# A Nanobody Against a DUF982 Domain-Containing Protein from Rhizobiaceae

Target, DUF982 domain-containing protein (Rhizobiaceae): MSSDIWERSIELIDCDDHFRTVKNTREAVEFLLTSWSGQKGPAYAAARKACLRALEGKKPDIDPQAAFIAAAAESGILRAN

Starting nanobody: DVQLVESGGGLVQPGGSLRLSCAASGDLKGIILQGWYRQAPGKQRELVATIFKSDIIIYADSVKGRFTISRDNAKNTVYLQMNSLRPEDTAVYYCNALPIGPDGRFVFYWGQGTLVTVSS

Predicted structure:
């Protein structure tokens, strides 16, 4: 329940320059902790906090998917159109 | 498609202020965040401020207390009020938006940028 599947998946570039797809909060936390290749600025910190709170079953201040996307944009690893 | 048009850049003395505007048009459905980035010559583009659909705001540490992001949803316009400007704030400022594109994926859109120069 607290780790709901995201209706829209997020495509990213990992540290090996491969495209990765993230579909839920659990995968987002895994990517944030193990595969993040960009700068870890304030949006990254917010994404870690929001996603970890959601996995703990708590209500985060920011929607985890939105926070994750902001972090990816901050680091330049979000797949662009 | 979404179009973003920045305005309000220019030359200003240290300690001065500028207000940037970003007018959005086109298919604005599903926007979940909007924001401002900047790129100084020879540097990577960096986040300045992001505002979420929920109105929660993130600022870069270097601009906290000096810059304020705001949004007028009726006009589809995002603003960046920049106070106490410093020479290190000199950069091309880009607004962005993250709507859902026609294929149902998140599509990141950028404006063309507006130059802010802070110099004596």
């Amino acid at each position: 329940m607290s780790s709901d599947i995201w209706e829209r998946s997020i495509e990213l570039i990992d540290c090996d320059d491969h495209f990765r797809t993230v579909k839920n909060t659990r995968e987002a936390v895994e990517f944030l902790l193990t595969s993040w290749s960009g700068q870890k600025g304030p949006a990254y910190a917010a994404a870690r906090k929001a996603c970890l709170r959601a996995l703990e079953g708590k209500k985060p201040d920011i929607d985890p998917q939105a926070a994750f996307i902001a972090a990816a944009a901050e680091s330049g690893i979000l797949r662009a159109n | 498609d979404v179009q973003l048009v920045e305005s309000g850049g220019g030359l200003v003395q240290p300690g001065g202020s500028l207000r940037l505007s970003c007018a959005a048009s086109g298919d604005l459905k599903g926007i979940i965040l909007q924001g401002w980035y900047r790129q100084a010559p020879g540097k990577q583009r960096e986040l300045v401020a992001t505002i979420f659909k929920s109105d929660i705001i993130i600022y870069a540490d270097s601009v906290k207390g000096r810059f304020t992001i705001s949004r007028d949803n009726a006009k589809n316009t995002v603003y960046l009020q920049m106070n106490s400007l410093r020479p290190e704030d000199t950069a091309v400022y880009y607004c962005n938006a993250l709507p859902i594109g026609p294929d149902g994926r998140f599509v990141f859109y950028w404006g063309q940028g507006t130059l802010v120069t802070v110099s004596s």

No laboratory measurements lie behind what follows: the structures and the effects on binding are all computational predictions. Residues are numbered sequentially along each chain, not by an antibody scheme.

## The CDR3 tip and the CDR2 aromatic

The first variant combined R105->Y + F106->Y, both in CDR3 of the binder. R105 had formed a salt bridge with target E11, although it also sat near the like charge of target R79. F106 had packed against R8, I10 and I69 of the target. The pair brought a predicted loss, and the parent sequence was kept. Neither tyrosine could be placed reliably in the model. Giving up the charge pair with E11 may have contributed, but the two effects cannot be separated.

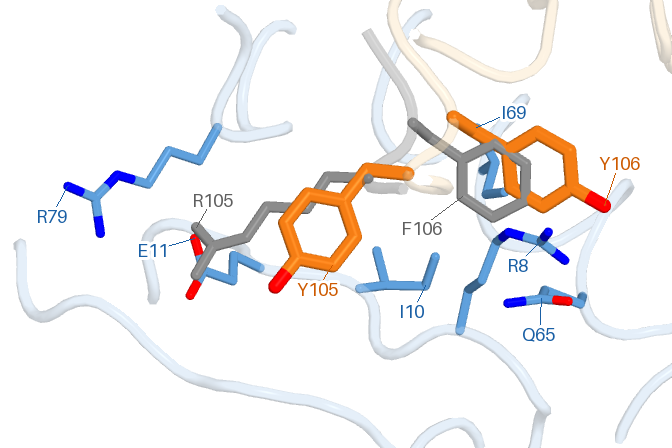
Binder swaps R105->Y and F106->Y near target residues R8, I10, E11, Q65, I69 and R79, with the old side chains gray, the new ones orange and the target's residues blue. Here and below, any dashes link polar atoms that lie close in one sampled model; the text follows the consensus of the predictions, so the two can differ.

The next variant joined F52->M in CDR2 to F108->S in CDR3. In the parent sequence, F52 lay across target residues I62, A66, A67 and A70, while F108 packed against A73 and L78. This combination was predicted to destabilize the complex, so it was not carried forward. The model gave no dependable position for either new side chain. Serine is small and polar, a probable handicap beside A73 and L78, though the share due to each swap is unknown.

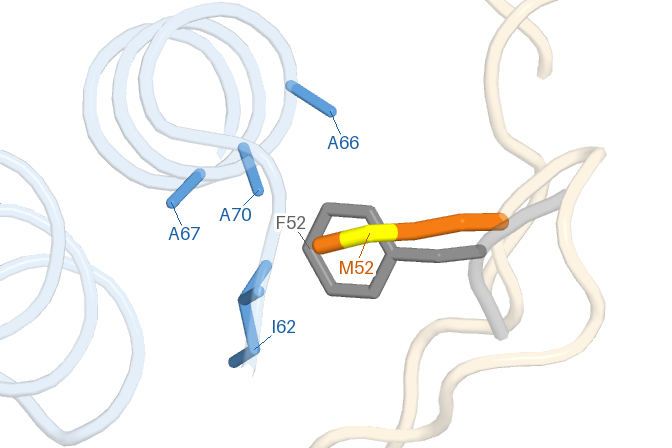
Binder swap F52->M beside target residues I62, A66, A67 and A70.

Three swaps came together in the following variant: F52->R, L98->S and R105->E. F52 covered the same alanine-rich surface as before, L98 packed against target I69, and R105 held its salt bridge with E11. The result was another predicted loss, leaving the parent sequence unchanged. None of the three replacements had a trustworthy placement. Arginine would bring a charge to the mostly apolar surface under F52, which may be part of the explanation, but the swaps were not tested apart here.

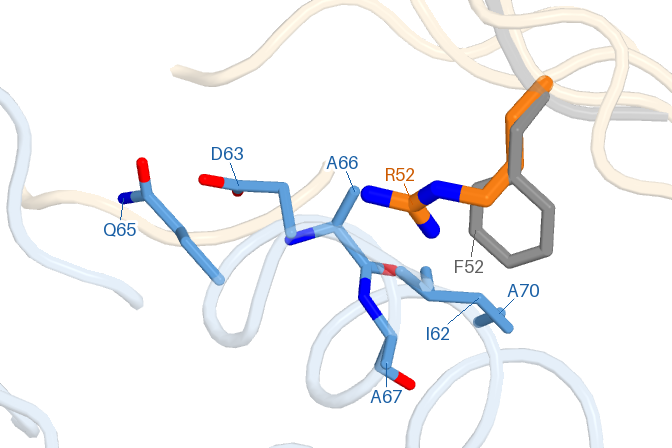
Binder swap F52->R, laid onto the earlier design's pose, near target residues I62, D63, Q65, A66, A67 and A70.

## CDR1 and the CDR3 loop

L33->F in CDR1 was then paired with V107->Y in CDR3. L33 had packed on target A70, and V107 on target N81. The variant showed a predicted gain and became the new parent sequence. F33 now reached I69 as well as A70, whereas Y107 made only slight contact with N81. R105 lost its salt bridge with E11 and moved away from R79. The larger apolar ring at position 33 plausibly helped, although the pairing leaves its share unproven.

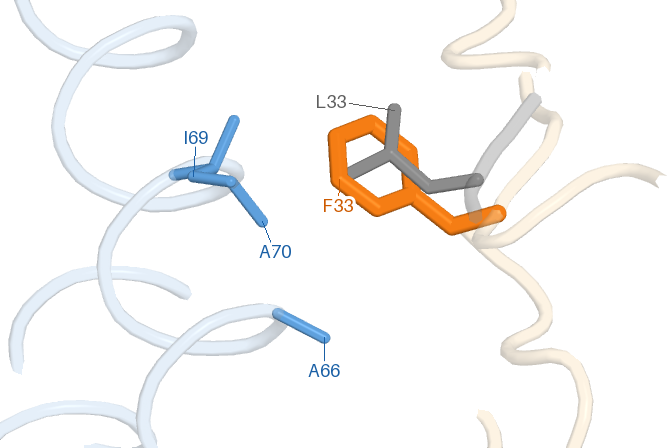
Binder swap L33->F beside target residues A66, I69 and A70.

F106->Y was next tried by itself. In this parent sequence F106 packed against target R8, Q65 and I69. The prediction was essentially unchanged, and the parent sequence stayed in place. Y106 kept all three contacts and added a hydrogen bond to Q65. The cost of burying a polar hydroxyl may have offset that bond.

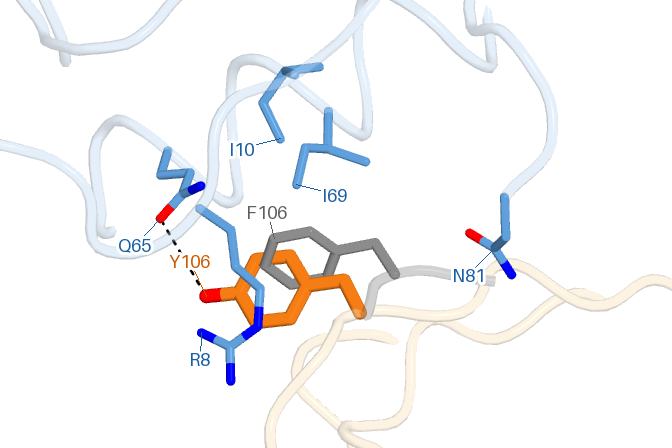
Binder swap F106->Y near target residues R8, I10, Q65, I69 and N81.

## The CDR2 surface

A single-swap variant carried F52->M. The phenylalanine still packed on I62, A66, A67 and A70 of the target. This swap was predicted to destabilize the complex severely, and the parent sequence was retained. No reliable pose emerged for M52. Because nothing else changed, the loss can be assigned to this position; methionine is apolar but lacks the flat aromatic ring, which may matter against this surface.

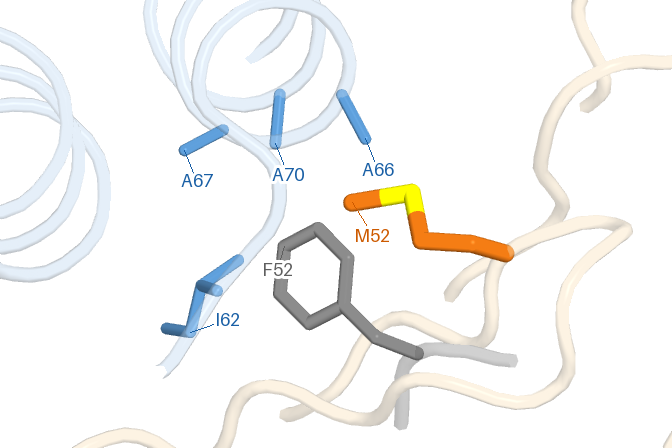
Binder swap F52->M at the surface formed by target residues I62, A66, A67 and A70.

Nearby in CDR2, I56->A was tested alone. I56 had packed on target D61 and I62. The swap gave a predicted gain and was carried forward. A56 kept I62 but gave up D61, while the binder's I58 now reached I62 too. In CDR3, R105 packed on N81, and the backbone of F106 formed a hydrogen bond with the backbone of N81, though F106 lost Q65. The smaller alanine may have let the surrounding contacts settle more favorably.

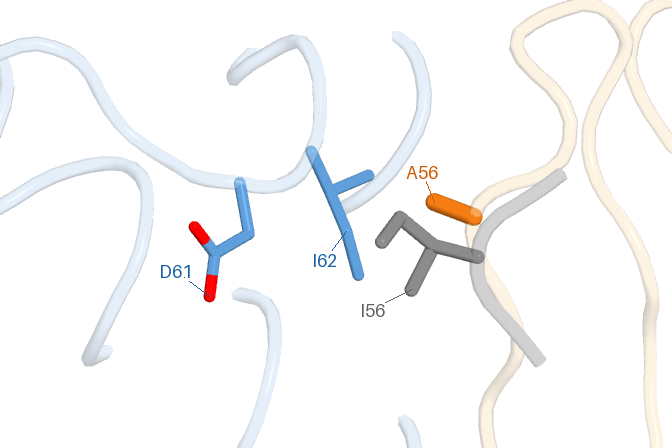
Binder swap I56->A beside target residues D61 and I62.

## CDR3 from D103 to F106

R105->Y now returned as a single swap. R105 no longer met E11; it packed on target N81 and formed a hydrogen bond to it. The variant was predicted to stabilize the complex and replaced the parent sequence. Y105 still packed on N81, without the hydrogen bond. With no acidic partner left in contact, an uncharged aromatic side chain may simply have suited the site better than arginine.

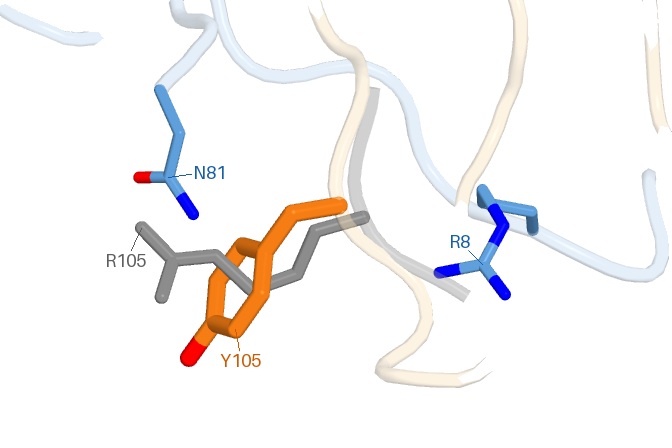
Binder swap R105->Y near target residues R8 and N81.

F106->Y was then tested alone in this new setting. F106 packed on R8, I10, I69, L78 and A80 of the target, and its backbone hydrogen-bonded with that of N81. The outcome was a large predicted loss, and the parent sequence held. Y106 retained only R8, and the backbone bond disappeared. Binder I32 lost I69, I100 lost R8, and L98 shifted from L78 to I69, while A56 gained I62. The added polar hydroxyl may have been poorly accommodated among so many apolar neighbors in this loop arrangement.

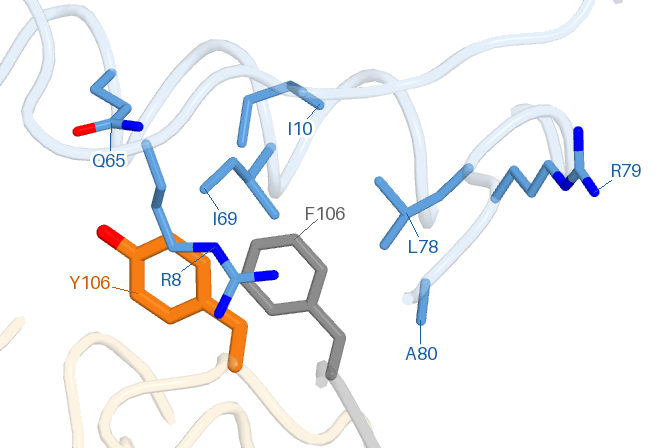
Binder swap F106->Y near target residues R8, I10, Q65, I69, L78, R79 and A80.

The same tyrosine was also combined with a neighboring change, as D103->G + F106->Y. D103 had made only marginal contact with target N81, and F106 had the broad contacts just described. A large loss was predicted, and the pair was set aside. G103 made marginal contact with R8 instead. Y106 kept I10 and I69 but lost R8, L78, A80 and the backbone bond; I32 lost I69, and L98 lost L78. D103->G did not rescue the tyrosine, but its own effect remains unknown.

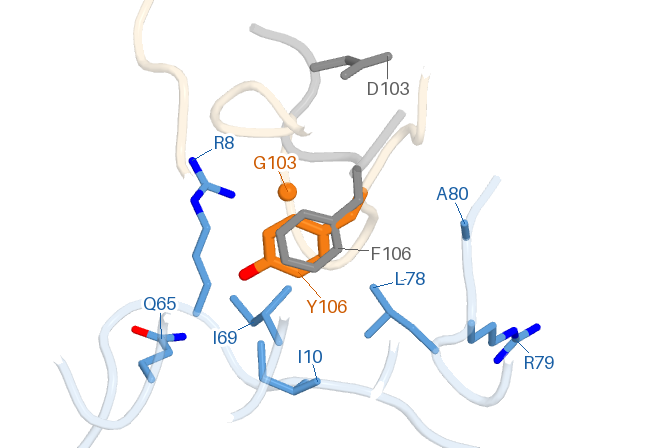
Binder swaps D103->G and F106->Y near target residues R8, I10, Q65, I69, L78, R79 and A80.

Another variant joined S54->N in CDR2 to G104->N in CDR3. S54 had no lasting contact with the target, while the backbone of G104 made a hydrogen bond to target R8. The pair was predicted to weaken binding greatly, so the parent sequence remained. N54 did gain a hydrogen bond to the backbone of D61, and A56 gained I62. N104, however, made only slight contact with R8, and the backbone bond to R8 passed to D103. I32 lost I69, I100 lost R8, and L98 exchanged L78 for I69. The new polar contact in CDR2 evidently did not offset the rest, but the contacts do not apportion the loss.

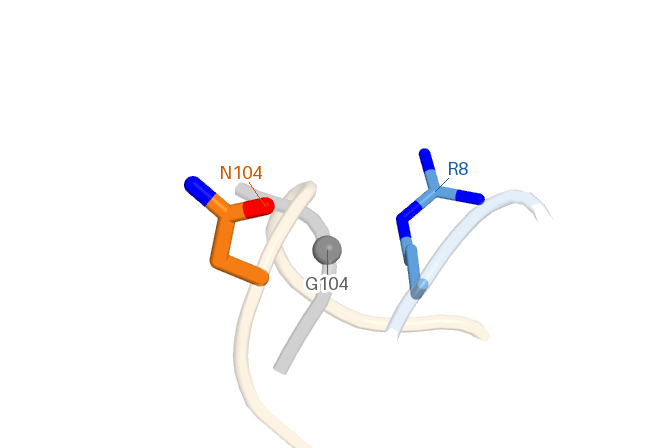
Binder swap G104->N near target residue R8, with the old binder laid onto the new pose.

G104->N was next combined with F106->Y. The parent sequence still had the G104 backbone bond to R8 and the wide apolar contacts of F106. Again there was a large predicted loss, and nothing was carried forward. N104 made slight contact with target S9, and Y106 packed only on I69, without its backbone bond to N81. I32 lost I69, L47 lost P42 and L98 lost L78, while A56 gained I62. The reduced apolar contact around position 106 may have contributed, but the two swaps remain entangled.

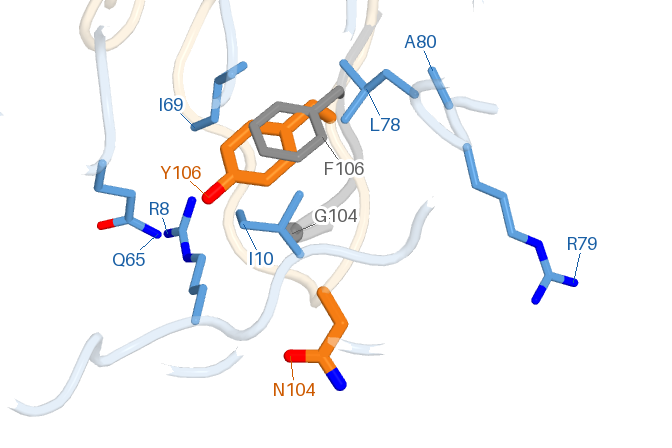
Binder swaps G104->N and F106->Y near target residues R8, I10, Q65, I69, L78, R79 and A80.

G104->N was then examined alone, starting from the same glycine backbone bond to R8. It was predicted to destabilize the complex strongly, and the parent sequence was unchanged. N104 had only slight contact with R8, I32 lost I69, I100 lost R8, and L98 moved from L78 to I69. This variant isolates the position: asparagine adds a side chain where glycine has none, and that bulk may have disturbed the loop.

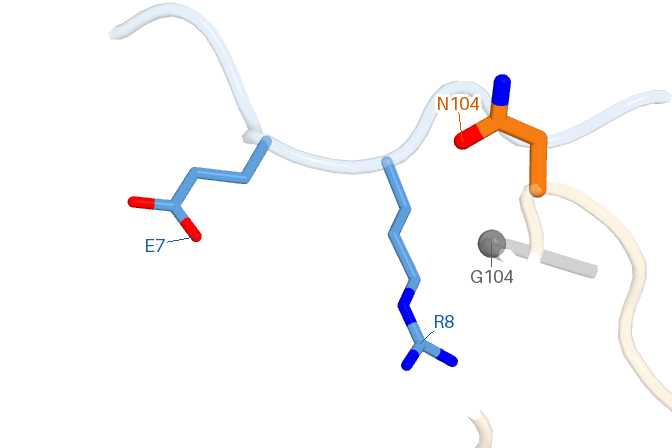
Binder swap G104->N near target residues E7 and R8, with the old binder laid onto the new pose.

## CDR2 and the end of CDR3

F52->W was paired with F108->L. F52 packed on I62, A66, A67 and A70 of the target, and F108 on A73, L78 and A80. The variant suffered a large predicted loss and was not adopted. Neither replacement had a dependable pose. Tryptophan's greater bulk may have fitted poorly where phenylalanine sat, though F108->L could also have contributed.

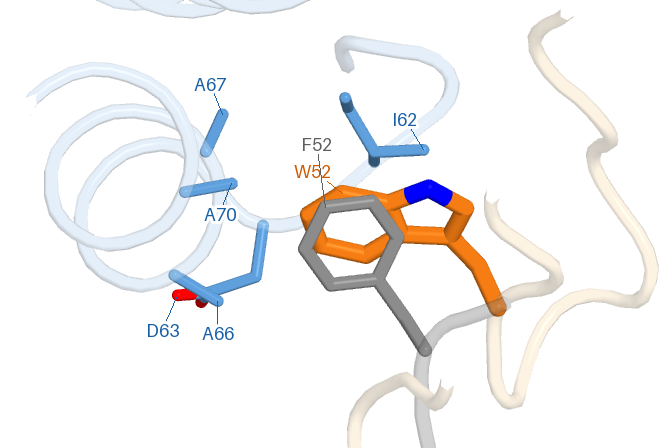
Binder swap F52->W near target residues I62, D63, A66, A67 and A70.

Three CDR3 swaps were then made together: P99->S, F106->Y and F108->I. P99 had no lasting target contact, F106 had its broad apolar contacts and backbone bond to N81, and F108 packed on A73, L78 and A80. The combination gave a predicted gain and became the parent sequence. S99 still lacked a steady contact. Y106 kept I69, L78, A80 and the backbone bond, losing R8 and I10; I108 kept only A80. L98 gained I69, while I32 lost it. The smaller isoleucine may have helped the loop accommodate tyrosine, but no variant separated the three swaps.

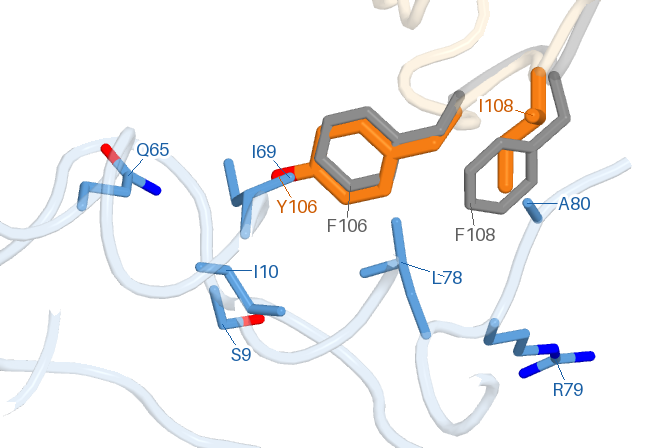
Binder swaps F106->Y and F108->I near target residues S9, I10, Q65, I69, L78, R79 and A80.

At the same position, Y106->H was tried alone. Y106 packed on I69, L78 and A80, with its backbone bonded to that of N81. The predicted effect was about neutral, so the parent sequence was kept. H106 retained L78 and the backbone bond but lost I69 and A80. Histidine is also aromatic and polar, which may explain why the smaller ring was tolerated.

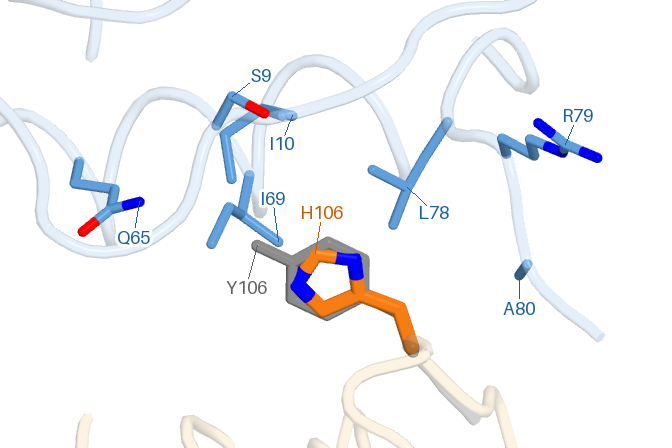
Binder swap Y106->H near target residues S9, I10, Q65, I69, L78, R79 and A80.

The best design was therefore the one carrying L33->F, V107->Y, I56->A, R105->Y, P99->S, F106->Y and F108->I, with a large predicted gain over the starting nanobody.

Final nanobody: DVQLVESGGGLVQPGGSLRLSCAASGDLKGIIFQGWYRQAPGKQRELVATIFKSDAIIYADSVKGRFTISRDNAKNTVYLQMNSLRPEDTAVYYCNALSIGPDGYYYIYWGQGTLVTVSS

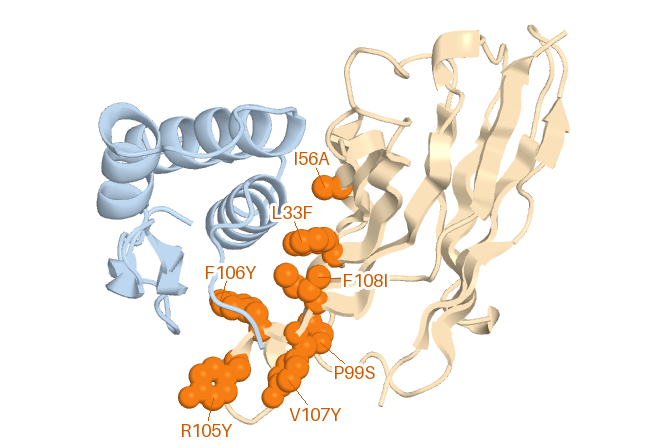
The whole final complex, with the target pale blue, the binder pale orange and the side chains that differ from the start shown as orange spheres.

## What this target wants from a binder

The predictions favor an apolar center. Binder F52 covers target I62, A66, A67 and A70, and phenylalanine should be kept there: methionine alone was predicted to be much worse, and the variants containing arginine or tryptophan also lost, though with other swaps present. F33 extends this surface over I69 and A70, while I58 packs on P42, A43, A46 and I62. At position 56, small alanine was favored over isoleucine.

In CDR3, the predictions favor an aromatic residue at 106, but the choice depends on its surroundings. Tyrosine was neutral in one parent sequence, strongly unfavorable in another, and part of a favored combination with P99->S and F108->I. Histidine then performed about as well. Y105 suits N81 once arginine has lost its partner E11. Glycine is the safer choice at 104, since every variant with asparagine there was predicted to be much worse. Above all, avoid trading the apolar contacts around F52 for charge, and do not assume that an added hydrogen bond will repay a disturbed loop.